# Mutating a nanobody against a GNAT family N-acetyltransferase

The target is a GNAT family N-acetyltransferase, a type of enzyme that transfers acetyl groups from acetyl-CoA. The nanobody sits on a largely helical, acidic site with a few hydrophobic side chains. All structures and binding effects described here come from computation, not experiment.

Target sequence: MHGVTRVEDDAERADALDVRYAVFVDEQGVPEDVEVDEHEADATHYVAYVDGNPVGAARYREHDDETVKVERVAVRESHRGEGWGAHLMDAVETDAREAGYERAVLHAQTPVVGFYEARGYEVIGETFEEAGIPHVEMAKPL

Starting nanobody: EVQLVESGGGLVQAGGSLRLSCVASGITVDGAVMAWYRQPPGNERDWVATIISKRAYYADSVKGRFTVSRDNAKNTLYLQMNSLEPEDTATYYCWDISRNIWGQGTLVTVSS

Structure prediction before any mutation:
């Protein structure tokens, strides 16, 4: 398996969560009960594979009738800088657009704002802390 | 239909041990992402542990004292609780994260 796939079974779900735990919980110190929230079951999840190994994850959920919230974008340290974040975002944005949403919003950690700006996201608010980490809200038309 | 049924709770003195069971039907625990949560009396549910594939993650308050495991033959998730403290008194729930299905809970009371 190589590439980004929409999560459709328990094995793919476990793979996506394993990436998120490694990146957010272990590496960044996000509390588990903040990382896994009430939206887990109703969000659309994605996992990226390299030679059958999960290396990236993302999810989106409905924010309102026109807007999705993109969340939990993660790439394992060993595969950063190889374009997997962009591949995950491409899949999320394509699926959200096809589902009829007109806008995507997200909370970007401040060191990665440039990644989202390069994709056409714009900062739409002031810096705030979430799970002890500085963030900004960003948005993009789909 | 997916069901989760917890058992093994009871009254235990501080320093004691209990093993909780969560028997699943309608899903296979092998490969499922499952968690234990607890709700102390009059409080919100708190995370205890999560098992993903073969890795387990623990809240700081239980790390080193609690162990989560699976028995695939019995389709059961376990929580082994050692060195229990009065602060561990709670109703303990198992949770299938992907399906957002909770068991009914089992009460653990730790007396001083």
């Amino acid at each position: 398996m190589h590439g980004v796939t929409r999560v459709e079974d328990d094995a793919e779900r476990a793979d996506a969560l394993d990436v998120r735990y490694a990146v957010f919980v272990d590496e960044q110190g996000v509390p588990e009960d903040v990382e896994v929230d009430e939206h887990e079951a109703d969000a659309t999840h994605y996992v990226a594979y390299v030679d059958g190994n999960p290396v990236g994850a993302a999810r989106y959920r409905e924010h309102d009738d026109e807007t999705v919230k993109v969340e939990r974008v993660a790439v394992r340290e060993s595969h950063r800088g190889e374009g997997w974040g962009a591949h995950l975002m491409d899949a999320v944005e394509t699926d959200a657009r096809e589902a009829g949403y007109e806008r995507a919003v997200l909370h970007a950690q401040t060191p990665v704002v440039g990644f989202y700006e390069a994709r056409g996201y714009e900062v739409i608010g002031e810096t705030f802390e979430e799970a002890g980490i500085p963030h900004v809200e960003m948005a993009k038309p789909l | 239909e997916v069901q989760l049924v917890e058992s093994g709770g009871g009254l235990v003195q501080a320093g004691g041990s209990l093993r909780l069971s969560c028997v699943a039907s309608g899903i296979t625990v092998d490969g499922a992402v499952m968690a234990w949560y607890r709700q102390p009396p009059g409080n919100e549910r708190d995370w205890v542990a999560t098992i993903i594939s073969k890795r387990a993650y623990y809240a700081d308050s239980v790390k080193g004292r609690f162990t989560v495991s699976r028995d695939n033959a019995k389709n059961t998730l376990y929580l082994q609780m050692n060195s229990l403290e009065p602060e561990d008194t709670a109703t303990y729930y198992c949770w299938d994260i992907s399906r957002n299905i909770w068991g009914q809970g089992t009460l653990v009371t730790v007396s001083s």

Numbering runs sequentially along each chain, without an antibody scheme. Of the binder's three recognition loops, CDR1 meets target Ala14 and Leu17, CDR2 lies over target Asp18 and Tyr21, and CDR3 reaches target Asp10, Arg13, Val36 and Glu40. Each mutant is built on the running best, initially the starting nanobody.

## Asn100→Trp

Binder Asn100, in CDR3, only grazes target Ala41. Next to the running best, the tryptophan mutant is predicted to bind far worse and is dropped. It has no reliable modelled position, so poor accommodation of the large ring is only a guess.

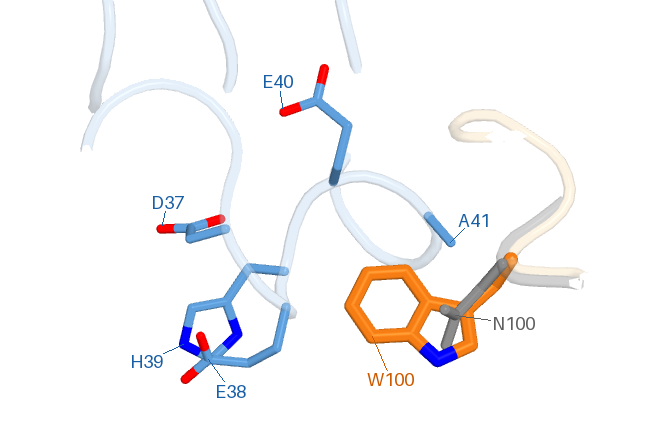
Asn100→Trp overlaid on the earlier pose, with the old side chain gray, the new one orange and target Asp37 through Ala41 blue. Only one of the repeated predictions is pictured each time, with dashes for its possible hydrogen bonds; the text follows the consensus of the predictions, so the two can differ.

## Val33→Leu

Binder Val33, in CDR1, rests against target Ala14 and Leu17. With leucine, predicted affinity is severely compromised, so valine stays. No convincing complex emerges; the space against the helix may suit only a short side chain.

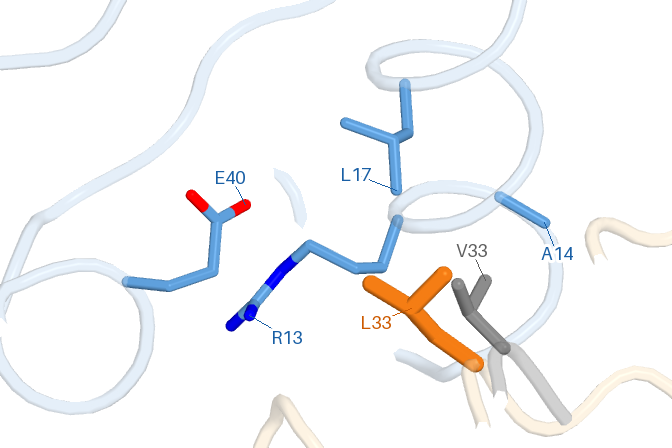
Val33→Leu beside target Arg13, Ala14, Leu17 and Glu40.

## Gly31→Arg, Arg55→Lys and Asn100→Arg

Binder Gly31 skims target Asp10 and Ala14, Arg55 forms a salt bridge with target Asp18, and Asn100 brushes target Ala41. The mutant is predicted to associate far less readily than the running best and is discarded. Its placement is uncertain and no single mutation can be blamed, but adding positive charge against an acidic surface is evidently not enough.

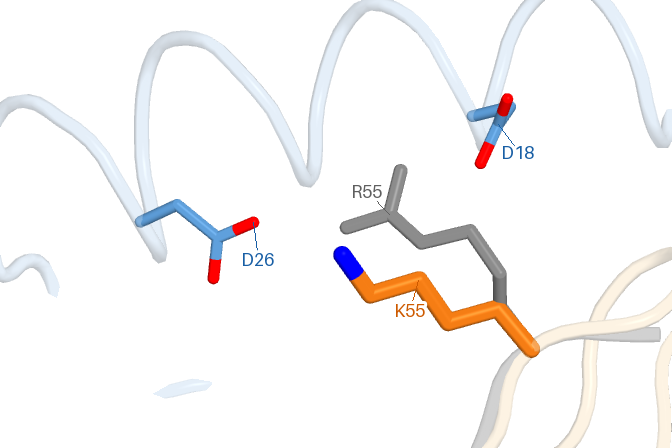
Arg55→Lys overlaid on the earlier pose, near target Asp18 and Asp26.

## Ser98→Ala

Binder Ser98, in CDR3, lies against target Arg13. Judged against the running best, alanine confers improved predicted binding and is carried forward. Ala98 keeps the contact, and binder Val33 now reaches the same arginine. A methyl group may suit the hydrocarbon stem of arginine better than a hydroxyl does.

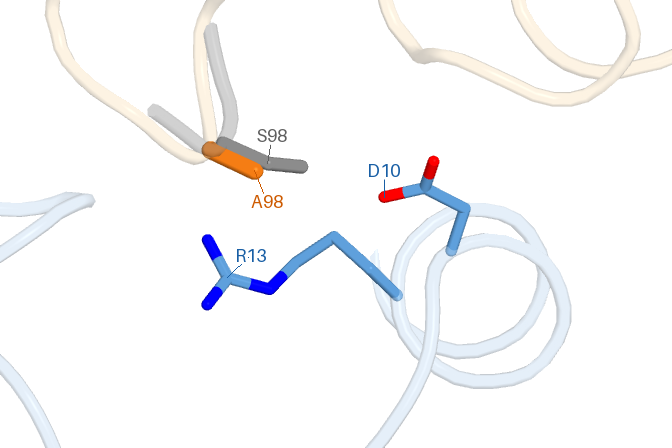
Ser98→Ala with target Asp10 and Arg13.

## Gly31→Val, Thr50→Ile and Tyr57→Phe

Binder Gly31 scarcely reaches target Asp10 and Ala14. In CDR2, Thr50 hydrogen-bonds to target Tyr21 and Glu32, Tyr57 hydrogen-bonds to target Asp18, and both lean on the Tyr21 ring. If all three mutations are applied, predicted binding rises sharply, making this the running best.

Val31 now presses on target Asp10, Ile50 on target Asp33, and Phe57 on target Tyr21 and Glu32. Elsewhere, binder Val33 loses target Arg13, binder Ile52 loses target Ala14, and binder Trp47 loses a hydrogen bond to target Glu32. Nonpolar packing seems to outweigh the lost hydrogen bonds, though the credit belongs to the set.

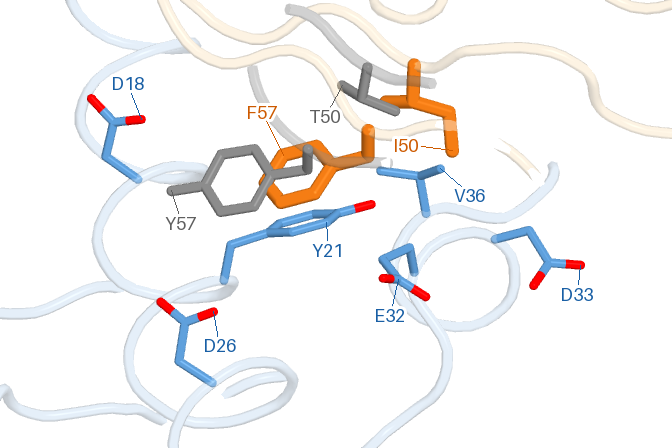
Thr50→Ile and Tyr57→Phe among target Asp18, Tyr21, Glu32 and Asp33.

## Ile50→Val

Binder Ile50 sits against target Asp33, and valine is one carbon smaller. Next to the running best, this mutant binds far worse in the prediction, so isoleucine stays. Val50 loses that contact and only brushes target Tyr21, suggesting that isoleucine's extra reach matters.

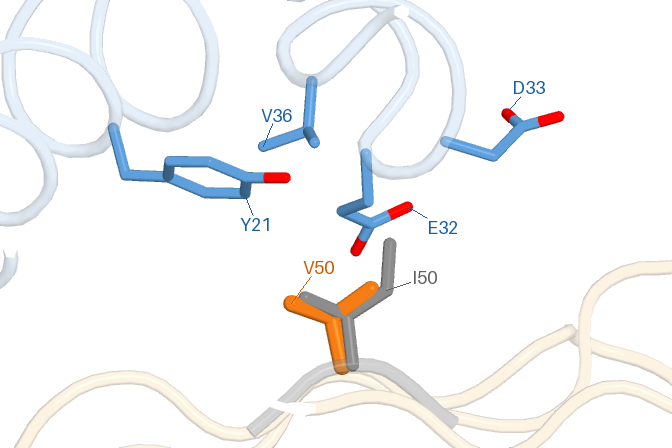
Ile50→Val with target Tyr21, Glu32, Asp33 and Val36.

## Ala56→Ile

Binder Ala56, in CDR2, has no persistent contact with the target. With isoleucine, predicted affinity improves, and the mutation is kept. Ile56 makes no lasting contact either, but binder Ile52 gains packing against target Asp18, while binder Asp46 comes near the like-charged target Asp33. These contacts do not clearly explain the gain; the larger side chain may steady the loop.

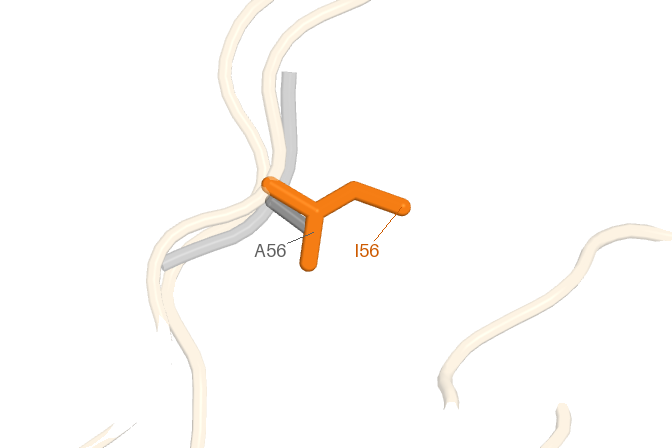
Ala56→Ile, with no target residue close enough to draw.

## Arg99→Lys

Binder Arg99, in CDR3, forms a salt bridge with target Asp10. Judged against the running best, lysine confers diminished predicted binding and is rejected. The bridge survives, so charge alone does not explain the loss. Arginine's broad guanidinium group may engage the carboxylate better.

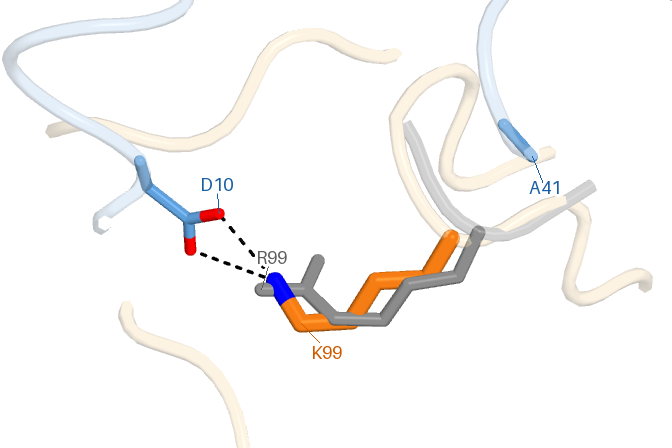
Arg99→Lys with target Asp10 and Ala41.

## Ile50→Val, Ile52→Thr and Arg99→Lys

Binder Ile50 touches target Asp33, Ile52 covers target Leu17, Asp18 and Tyr21, and Arg99 pairs with target Asp10. If these mutations are applied, binding is expected to fall steeply, so none is kept. No dependable arrangement is found. Val50 and Lys99 each hurt alone, which leaves the effect of Thr52 unknown.

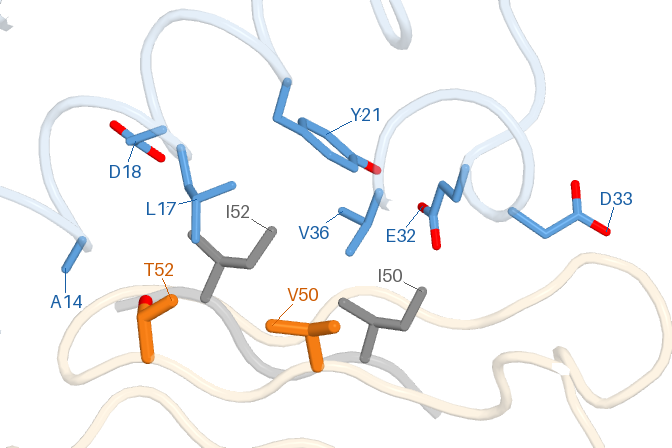
Ile52→Thr and Ile50→Val near target Leu17, Asp18, Tyr21 and Asp33.

## Ala32→Gln

Binder Ala32, in CDR1, makes glancing contact with target Asp10. Next to the running best, the glutamine mutant is predicted to bind worse and is set aside. Gln32 finds no stable partner on the target, and the contacts offer little explanation.

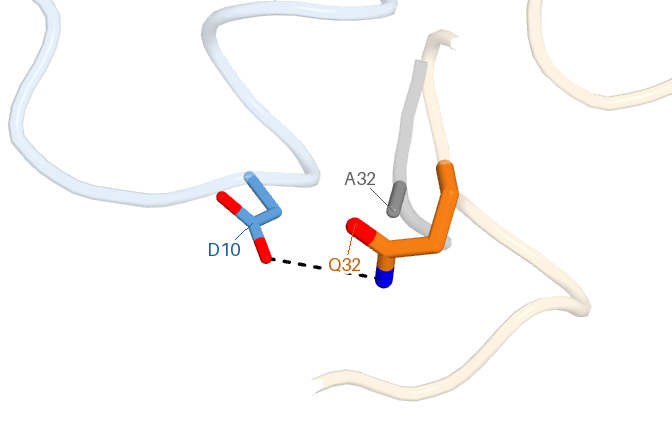
Ala32→Gln near target Asp10.

## Ser53→Thr

Binder Ser53, in CDR2, lightly brushes target Ala14 and Asp18. With threonine, predicted affinity is essentially unaltered, and serine stays. Thr53 makes the same faint contacts, so its added methyl group seems to contribute little.

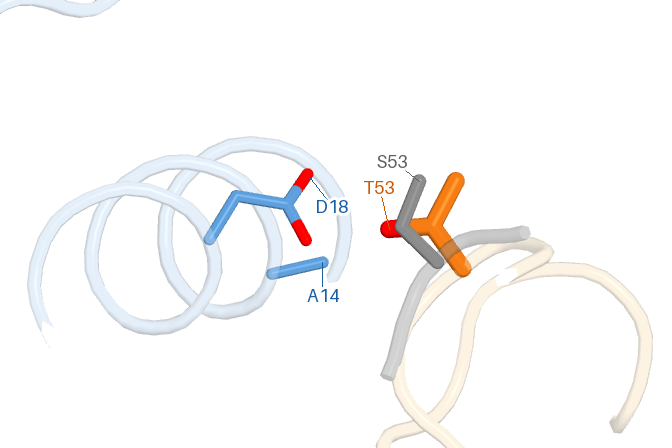
Ser53→Thr beside target Ala14 and Asp18.

## Arg55→Ser

In the running best, the salt bridge from binder Arg55 goes to target Asp26. The serine mutant is predicted to associate about as readily, and arginine is retained. Ser55 only grazes target Asp18, while binder Ile52 trades target Asp18 for Ala14. The lost bridge appears dispensable, perhaps because water competes for both charges.

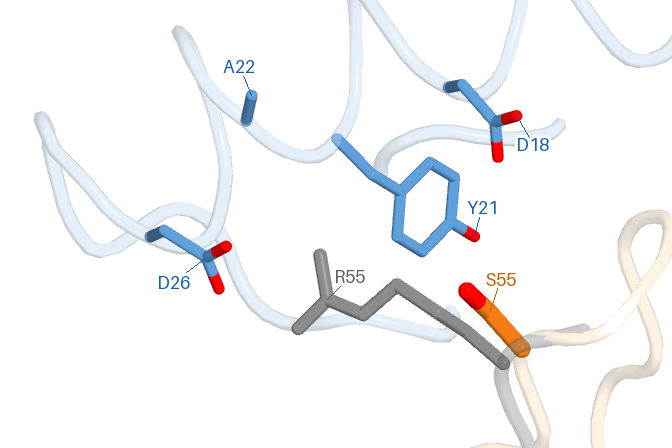
Arg55→Ser with target Asp18, Tyr21, Ala22 and Asp26.

## Val31→Asn, Ile52→Met and Phe57→His

Binder Val31 meets target Asp10, Ile52 spans target Leu17, Asp18 and Tyr21, and Phe57 rests on target Tyr21 and Glu32. Judged against the running best, the combination confers greatly diminished predicted binding and is dropped.

Asn31 shifts to target Ala11, Met52 keeps isoleucine's partners, and His57 retains only target Tyr21. Binder Ile50 swaps target Asp33 for Tyr21, binder Val33 loses target Leu17, and binder Trp95 gains target Val36. The two more polar side chains may unsettle the packing, but their effects cannot be separated from methionine's.

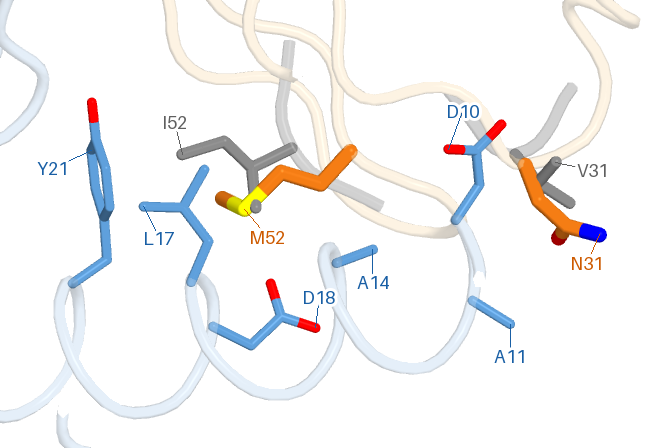
Ile52→Met and Val31→Asn along target Asp10, Ala11, Leu17, Asp18 and Tyr21.

## Ser53→Gly

Glycine removes the side chain of binder Ser53, a residue just within reach of target Ala14 and Asp18. If this mutation is applied, predicted binding stays roughly flat, and the running best stands. Gly53 still skims target Ala14, and binder Ile52 loses target Asp18. The serine hydroxyl seems unimportant.

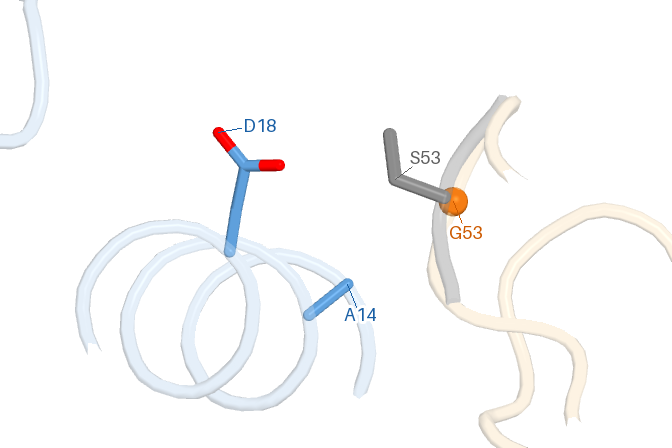
Ser53→Gly beside target Ala14 and Asp18.

## Ile50→Leu, Phe57→Asn and Asn100→Lys

Binder Ile50 contacts target Asp33, Phe57 contacts target Tyr21 and Glu32, and Asn100 grazes target Ala41. Next to the running best, this mutant is predicted to bind far worse and is discarded.

Asn57 keeps both partners and adds a hydrogen bond to target Tyr21. Lys100 rests on target Ala41 and forms a salt bridge with target Asp42, while binder Arg55 gains a bridge to target Asp18 and packing against Tyr21. Leu50, however, leaves target Asp33 and merely brushes target Val36. The new polar contacts apparently cannot replace the fit of isoleucine and phenylalanine.

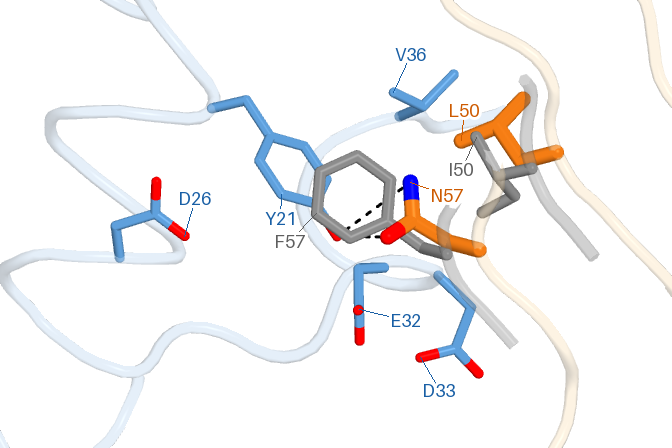
Phe57→Asn and Ile50→Leu among target Tyr21, Glu32, Asp33 and Val36.

## Val33→Gln, Ser53→Val and Ala98→Tyr

Binder Val33 sits on target Ala14 and Leu17, Ser53 skims target Ala14 and Asp18, and Ala98 meets target Arg13. The mutant is predicted to associate far less readily than the running best and is rejected.

Gln33 touches target Arg13 and Leu17, Val53 touches target Ala14, and Tyr98 reaches target Arg13 and His45. Binder Trp95 gains target Asp37, but binder Ile52 loses target Asp18, and binder Arg99 ends up near target Arg13. Crowding and repulsion between the arginines are plausible causes.

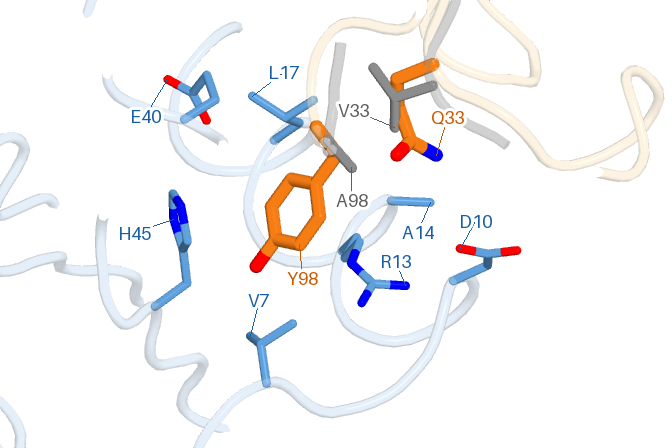
Ala98→Tyr and Val33→Gln near target Arg13, Ala14, Leu17 and His45.

## Ile52→Thr, Ser53→Glu and Arg99→Lys

Binder Ile52 lies across target Leu17, Asp18 and Tyr21, Ser53 borders target Ala14 and Asp18, and Arg99 pairs with target Asp10. Judged against the running best, these mutations confer much weaker predicted binding and are not kept. The complex cannot be modelled reliably. Lys99 is unfavorable alone, and reduced packing from Thr52 or repulsion between Glu53 and target Asp18 may add to the loss.

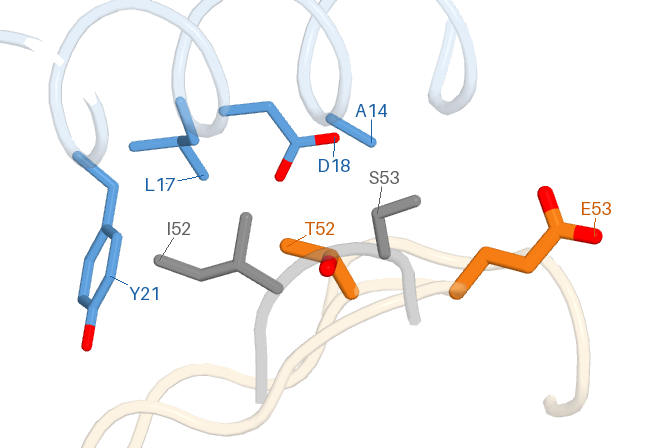
Ile52→Thr and Ser53→Glu with target Ala14, Leu17, Asp18 and Tyr21.

## The resulting design

The best design overall carries Gly31→Val, Thr50→Ile, Ala56→Ile, Tyr57→Phe and Ser98→Ala. It is predicted to bind far better than the starting nanobody, with a confidently modelled interface.

Final sequence: EVQLVESGGGLVQAGGSLRLSCVASGITVDVAVMAWYRQPPGNERDWVAIIISKRIFYADSVKGRFTVSRDNAKNTLYLQMNSLEPEDTATYYCWDIARNIWGQGTLVTVSS

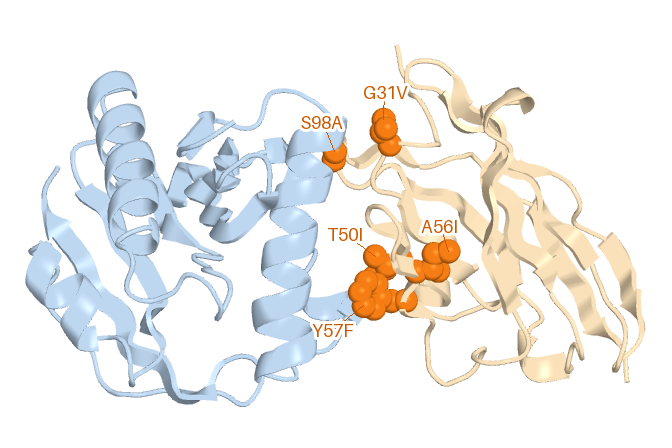
The final complex, with the target pale blue, the binder pale orange and side chains that differ from the start as orange spheres.

## What this target wants from a binder

Although the site is acidic, the predictions favor closely fitted nonpolar side chains. CDR2 supplies Ile50 against target Asp33, Ile52 across target Leu17, Asp18 and Tyr21, and Phe57 against target Tyr21 and Glu32. The case for Ile50 is the most direct, since positions 52 and 57, like 31, are changed only in combinations. Isoleucine is also favored over alanine at binder position 56, apparently indirectly.

Around this core, the predictions favor compact binder residues, namely Val31, Ala32, Val33 and Ala98, and arginine at position 99 to pair with target Asp10. Binder Trp47 and Ile97 also pack at the interface but are untested. Position 53 tolerates glycine or threonine, and position 55 tolerates serine.

The predictions argue against shortening binder Ile50, enlarging Ala32 or Val33, replacing Arg99 with lysine, or placing tryptophan at position 100. They also discourage giving up well-fitted packing for extra hydrogen bonds or salt bridges.